# Designing a minibinder for a helix-turn-helix protein

The target is a helix-turn-helix protein from Sharpea azabuensis.

Target sequence: MFYFRSNIVLLMNQNDLSLRGLSREAGISRTSIRNILKLEDFSNVTLGSAIKLSEYFDISLDDLLYRDLGKD

Starting binder: MDEYERAIRFYSEAADKITTIEELQKYANEAYNLFEEVQRLLQEAKRAGAAGEAKQERYPRLLGEVLRIFVKIHDKLKERKREERRAGRGGGQ

The two are predicted to dock like this:
């Protein structure tokens, strides 16, 4: 199951991060974040952005993409 | 399609066996490039409309499989780099 979008929403809320704030902190464009927030499946995932978010939040890429962090 | 499925199987098995940072980095780079290649081909198929219909039906599954392989290798690489830094720090230079 693919949880990337919902996990990013959760992490932004938990860290009180706006779209602009996350863009600045993780070093990815606001457009890239908007695209993540619109994802339905794997077809438009930008791996570079996923990696940077994994590094910023200090969460493995497997957990970020495939684990429902909302159920922790 | 068979070529991509064979590559997926190869990298999946390699990820289970490979422990060196150099080999993990090599395979992570290759899986990354494969993901982007299949992703690009899917986007081209979407732009082709009906002419690309077969690829539009099959490539999303393939893309998901390549993504899982990349993630597995990438996370293993990160863990091995962390272990190497800890061991090096503990052993001194």

Nothing here was tested in the laboratory: all structures and effects on binding are a model's predictions.

## Candidate 1

Problem: What happens when the binder's Gln39 (helix 2) and Asp75 (helix 3) both become Asn?

Solution: Predicted binding is weaker than for the starting design, which remains the current lead. Asn39 still hydrogen-bonds to the target's backbone at Ser43, but no longer at Val45. Asn75 loses aspartate's bonds to the target backbone at Leu61 and Asp62, perhaps because a neutral amide accepts them less readily.

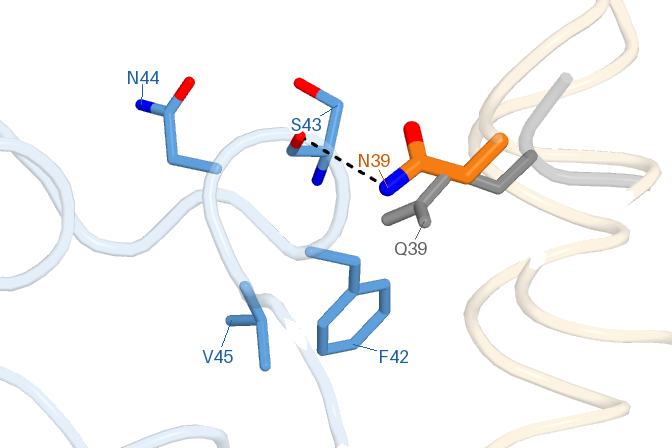
Gln39 to Asn near target Ser43 and Val45, with the old side chain gray, the new one orange and target residues blue. Here and below, any dashes link polar atoms that lie close in one sampled model; the text goes by what most predictions agree on, which may be fewer bonds.

## Candidate 2

Problem: How does the binder fare with Lys46 to Ser in helix 2 and Leu67 to Asn in helix 3?

Solution: The pair is computed to be very unfavorable. Lys46 only grazed the target, but Leu67 lay against its Phe42, Leu65 and Tyr66. Asn67 hydrogen-bonds to Tyr66 and loses Leu65; a polar group probably suits this greasy patch poorly.

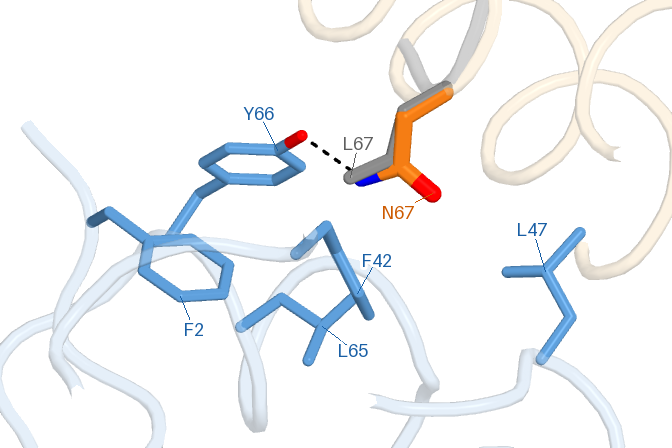
Leu67 to Asn beside target Phe42, Leu65 and Tyr66.

## Candidate 3

Problem: What follows from Val71 to Ala and Asp75 to Glu, both in binder helix 3?

Solution: Predicted binding is much weaker. The smaller Ala71 keeps target Leu61 and Asp62 but no longer reaches Tyr66. Glu75 retains aspartate's charge yet loses its backbone bonds, suggesting that length matters here.

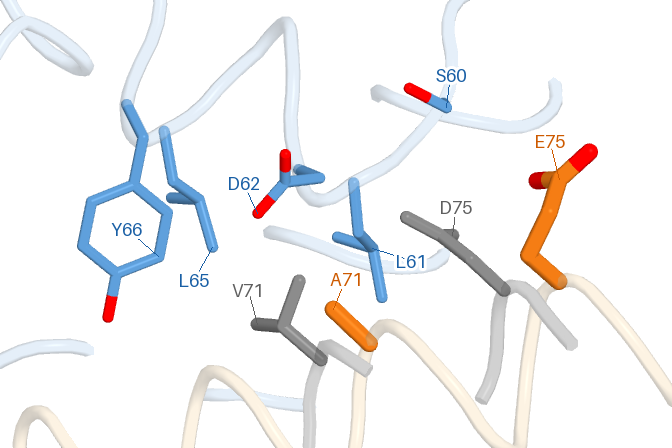
Val71 to Ala and Asp75 to Glu near target Leu61, Asp62 and Tyr66.

## Candidate 4

Problem: What if Asp75 to Glu is paired with Leu67 to His in the binder?

Solution: This is computed to be highly unfavorable. The binder cannot be placed reliably, so its new contacts are unknown. Disturbing both the hydrophobic packing of Leu67 and the hydrogen bonds of Asp75 is a plausible cause.

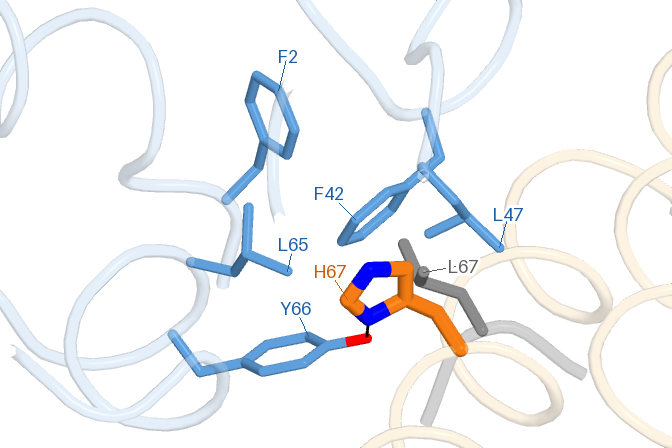
Leu67 to His with target Phe42, Leu65 and Tyr66.

## Candidate 5

Problem: What do Tyr32 to Ile in binder helix 2 and Phe70 to Trp in helix 3 do?

Solution: They make predicted binding far weaker. Ile32 keeps target Leu47 but loses Ile51, while Trp70 keeps Ile51 and Leu61 but loses Leu47. The binder's Leu67 and Val71 also leave target Tyr66, so the bulkier ring may unsettle its neighbors.

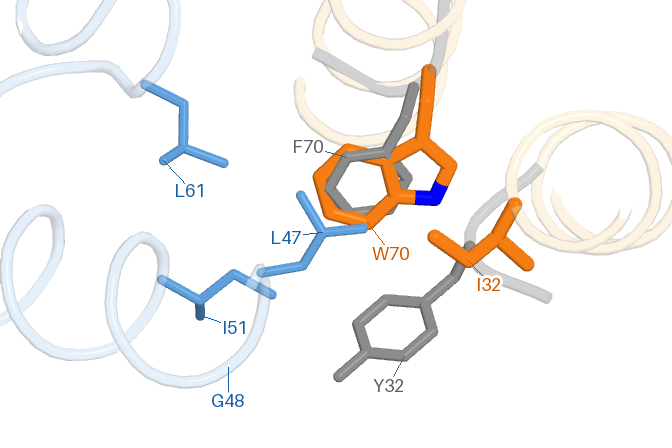
Tyr32 to Ile and Phe70 to Trp around target Leu47, Ile51 and Leu61.

## Candidate 6

Problem: How does the binder respond to Arg68 to Gln and His74 to Leu in helix 3?

Solution: Predicted binding becomes much weaker. Gln68 still rests on target Tyr66, but Leu74 holds only Ile51, whereas histidine also met Leu61. The binder's Asp75 loses its bond to the target's Leu61 backbone too. A flat ring may fit position 74 better, though neither mutation is isolated.

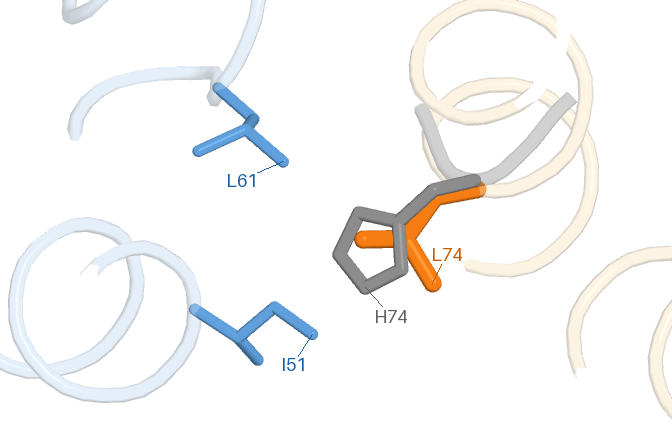
His74 to Leu next to target Ile51 and Leu61.

## Candidate 7

Problem: What is the effect of the binder mutations Gln39 to Val and, in helix 3, Lys78 to Gln?

Solution: Predicted binding is about the same, and the current lead stays. Valine cannot make glutamine's bonds to the target backbone at Ser43 and Val45, so these appear dispensable. Lys78 only brushed target Ser54 and Glu55, and Gln78 makes no lasting contact.

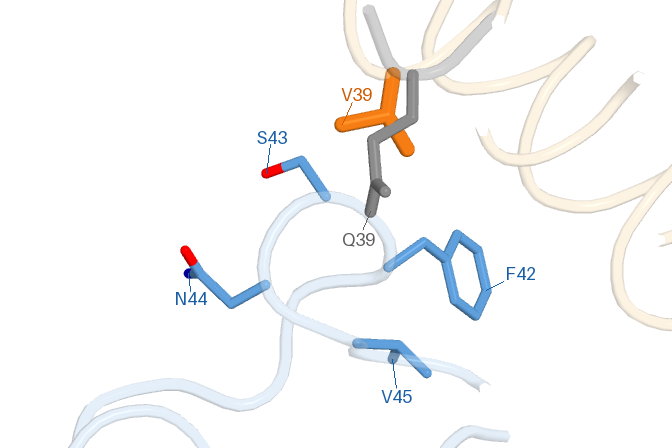
Gln39 to Val near target Ser43 and Val45.

## Candidate 8

Problem: Where does the binder stand with Phe70 to Leu and Asp75 to Glu?

Solution: The combination is computed to be very unfavorable, and no dependable binding position emerges. Phe70 spanned target Leu47, Ile51 and Leu61, which leucine may be too small to cover. Glu75 could equally be responsible.

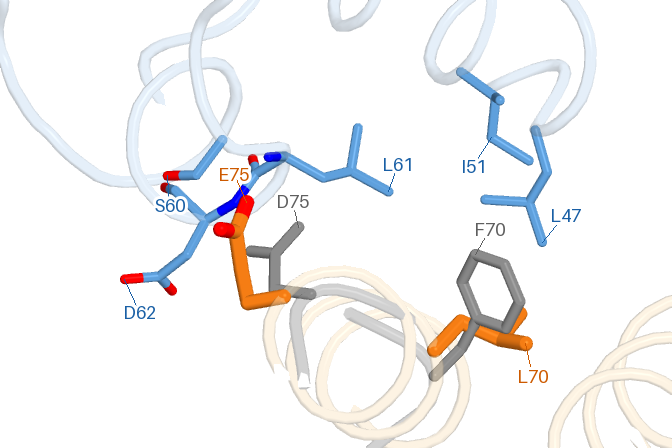
Phe70 to Leu and Asp75 to Glu, overlaid on the earlier design's pose, with target Leu47, Ile51, Leu61 and Asp62.

## Candidate 9

Problem: What comes of Ile18 to Ala in a binder loop and Gln43 to His in helix 2?

Solution: Predicted binding is stronger, and this becomes the current lead, carrying both mutations forward. His43 keeps glutamine's hydrogen bond to target Asn44 and adds one to the backbone of target Ser43, which may help. Position 18 has no steady target contact before or after, but an indirect effect is possible.

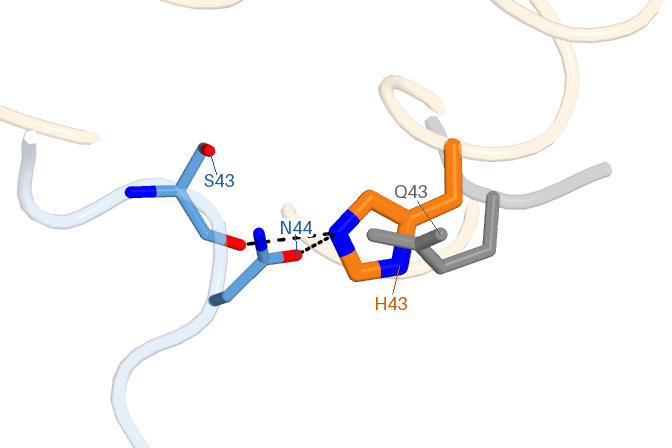
Gln43 to His beside target Ser43 and Asn44.

## Candidate 10

Problem: How do Arg68 to Tyr and Phe70 to Leu affect the current lead?

Solution: Predicted binding is far weaker, with no trustworthy placement of the binder. Arg68 had rested on target Tyr66, and Phe70 on Leu47, Ile51 and Leu61. A second poor result with Leu70 hints that the phenyl ring matters, although it never changes alone.

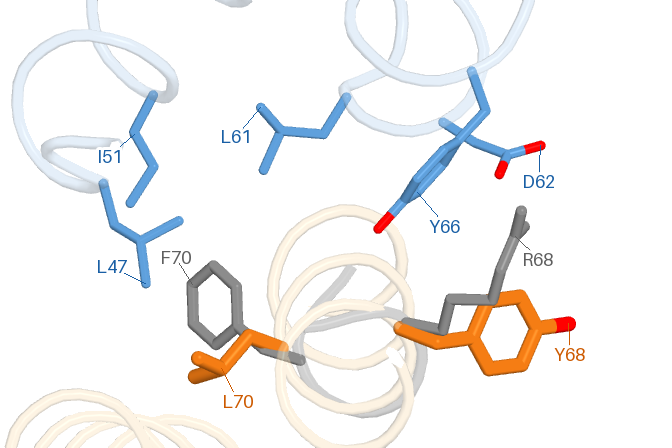
Arg68 to Tyr and Phe70 to Leu with target Leu47, Ile51, Leu61 and Tyr66.

## Candidate 11

Problem: What results from His43 to Asn and Asp75 to Lys in the binder?

Solution: These mutations are computed to be unfavorable. Asn43 keeps the bond to the backbone of target Ser43 but loses Asn44. Lys75 makes no lasting contact; its positive amine cannot accept hydrogen bonds from the target backbone at Leu61 and Asp62 as aspartate can.

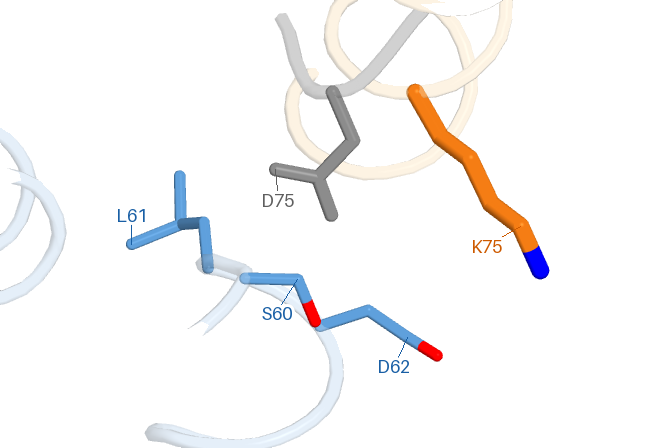
Asp75 to Lys near target Ser60, Leu61 and Asp62.

## Candidate 12

Problem: What happens with Tyr32 to Gly and Lys78 to Gln in the binder?

Solution: Predicted binding is essentially unchanged, so neither is kept. In the current lead, Tyr32 lies against target Leu47 and Ile51 and bonds to the Gly48 backbone, whereas glycine merely skims Leu47. Gln78 again has no steady partner. The contacts do not explain why losing tyrosine costs so little.

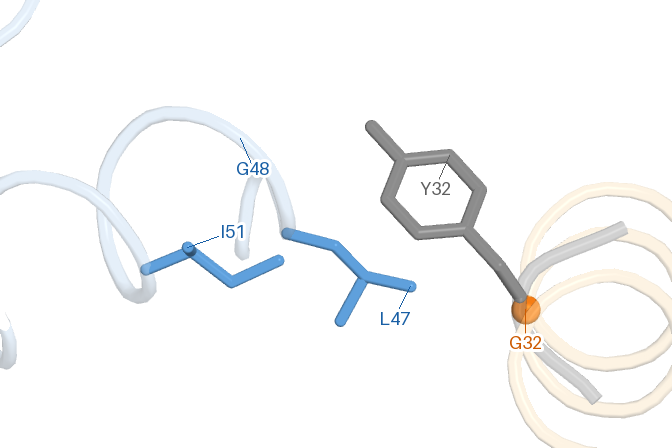
Tyr32 to Gly beside target Leu47, Gly48 and Ile51.

## Candidate 13

Problem: How does the binder take Phe35 to His in helix 2, together with His74 to Tyr?

Solution: The pair is computed to be neutral and is not carried forward. His35 meets target Leu47 as phenylalanine did. Tyr74 preserves the packing against target Ile51 and Leu61 and adds a hydrogen bond to Glu55. Both positions keep a ring, which may explain the tolerance.

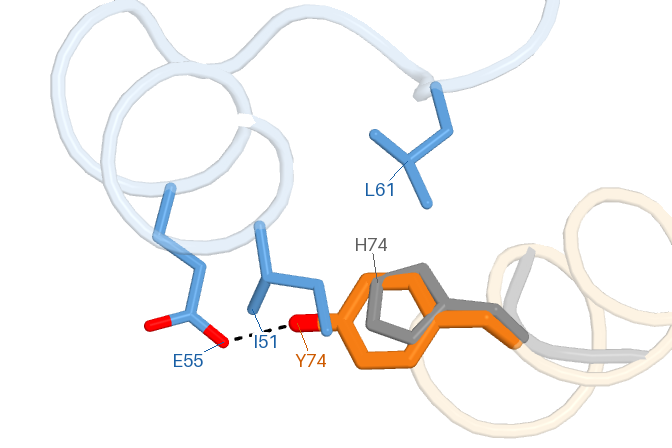
His74 to Tyr with target Ile51, Glu55 and Leu61.

## Candidate 14

Problem: What do Phe35 to Ile and, in binder helix 3, Leu63 to Tyr bring?

Solution: Much weaker predicted binding follows. Ile35 still touches target Leu47, and Tyr63 keeps target Phe42 and Ser43, even adding a bond to the Phe42 backbone. However, the binder's Leu67 loses target Phe42, Leu65 and Tyr66, suggesting that the larger tyrosine displaces it.

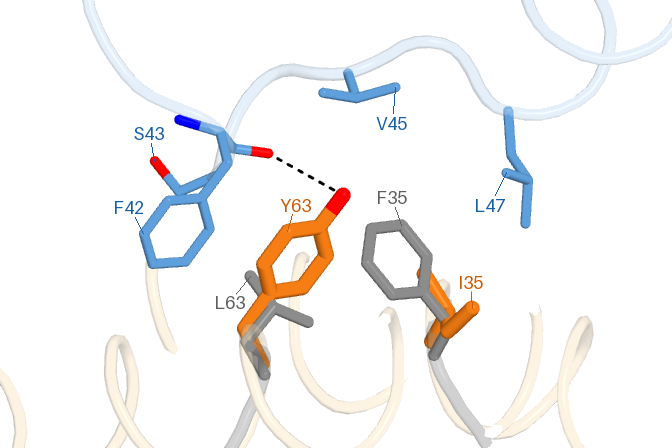
Phe35 to Ile and Leu63 to Tyr near target Phe42, Ser43 and Leu47.

## Candidate 15

Problem: What if the binder's His43 returns to Gln while Gly90, in a loop, becomes Glu?

Solution: Predicted binding holds level, and the current lead is retained. This time Gln43 matches histidine's bonds to target Asn44 and the Ser43 backbone, while position 90 has no steady contact either way. That casts doubt on histidine as the source of candidate 9's gain.

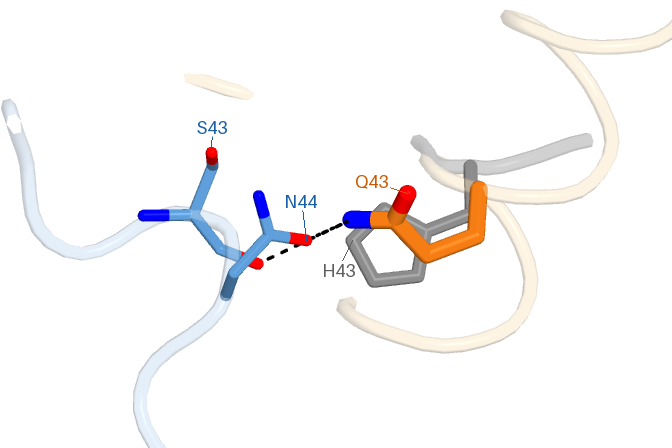
His43 to Gln next to target Ser43 and Asn44.

## Candidate 16

Problem: What is the outcome of Tyr32 to Gly with Gln39 to Ala in the binder?

Solution: The change is computed to be roughly neutral and is not adopted. Gly32 hardly meets target Leu47, Ala39 gives up the backbone bonds to target Ser43 and Val45, and the binder's His43 loses target Asn44. These helix 2 contacts seem to be secondary.

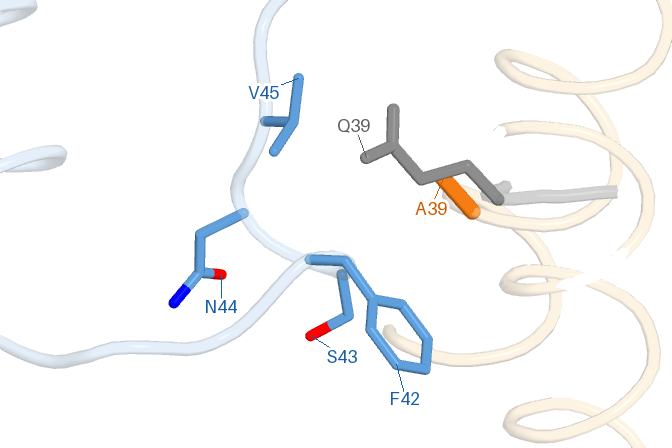
Gln39 to Ala near target Ser43, Asn44 and Val45.

## Candidate 17

Problem: How do Pro60 to Phe and Ile73 to Leu, both in binder helix 3, turn out?

Solution: Predicted binding is stronger, and both enter the current lead. Pro60 only grazed target Phe42, whereas Phe60 lies against Asp41, Phe42 and Ser43, plausibly extending the hydrophobic interface. Removing proline may also steady the helix. Position 73 makes no lasting target contact, though Leu73 could contribute indirectly.

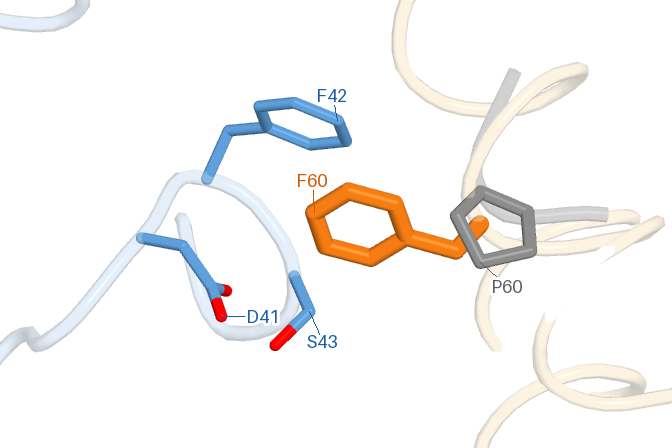
Pro60 to Phe beside target Asp41, Phe42 and Ser43.

## The final design

Candidate 17 is the best overall, with far stronger predicted binding than the start and a confidently modelled interface. It carries Ile18 to Ala, Gln43 to His, Pro60 to Phe and Ile73 to Leu.

Final binder: MDEYERAIRFYSEAADKATTIEELQKYANEAYNLFEEVQRLLHEAKRAGAAGEAKQERYFRLLGEVLRIFVKLHDKLKERKREERRAGRGGGQ

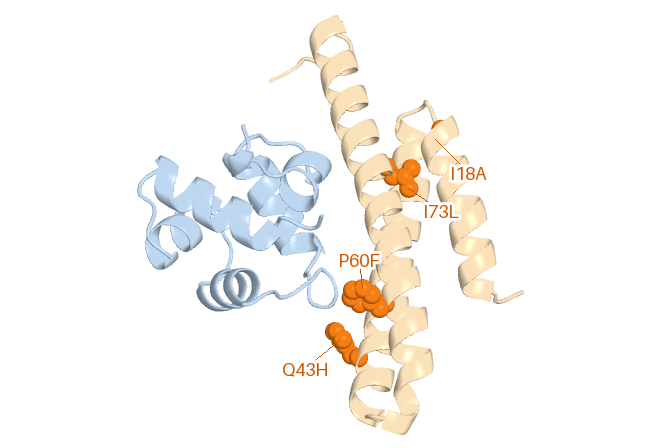
The final complex, with the target pale blue, the binder pale orange and side chains that differ from the start as orange spheres.

## What this target wants

The predictions favor an interface carried by binder helix 3, although paired mutations leave individual roles inferred. Hydrophobic Phe60, Leu63 and Leu67 gather around target Phe42, with Leu67 also reaching Leu65 and Tyr66. Phe70 spans target Leu47, Ile51 and Leu61, and Val71 and Arg68 rest on Tyr66. Position 74 suits a ring, His or Tyr, while position 75 favors short, negative Asp for bonding to the target backbone at Leu61 and Asp62.

Helix 2 appears more forgiving: positions 32 and 39 tolerate small residues, 35 accepts Phe or His, and 43 accepts His or Gln.

The predictions argue against polar residues at binder position 67, Tyr at 63, Leu or Trp at 70, Ala at 71, Leu at 74, and Asn, Glu or Lys at 75. A new hydrogen bond does not appear to compensate for lost hydrophobic packing.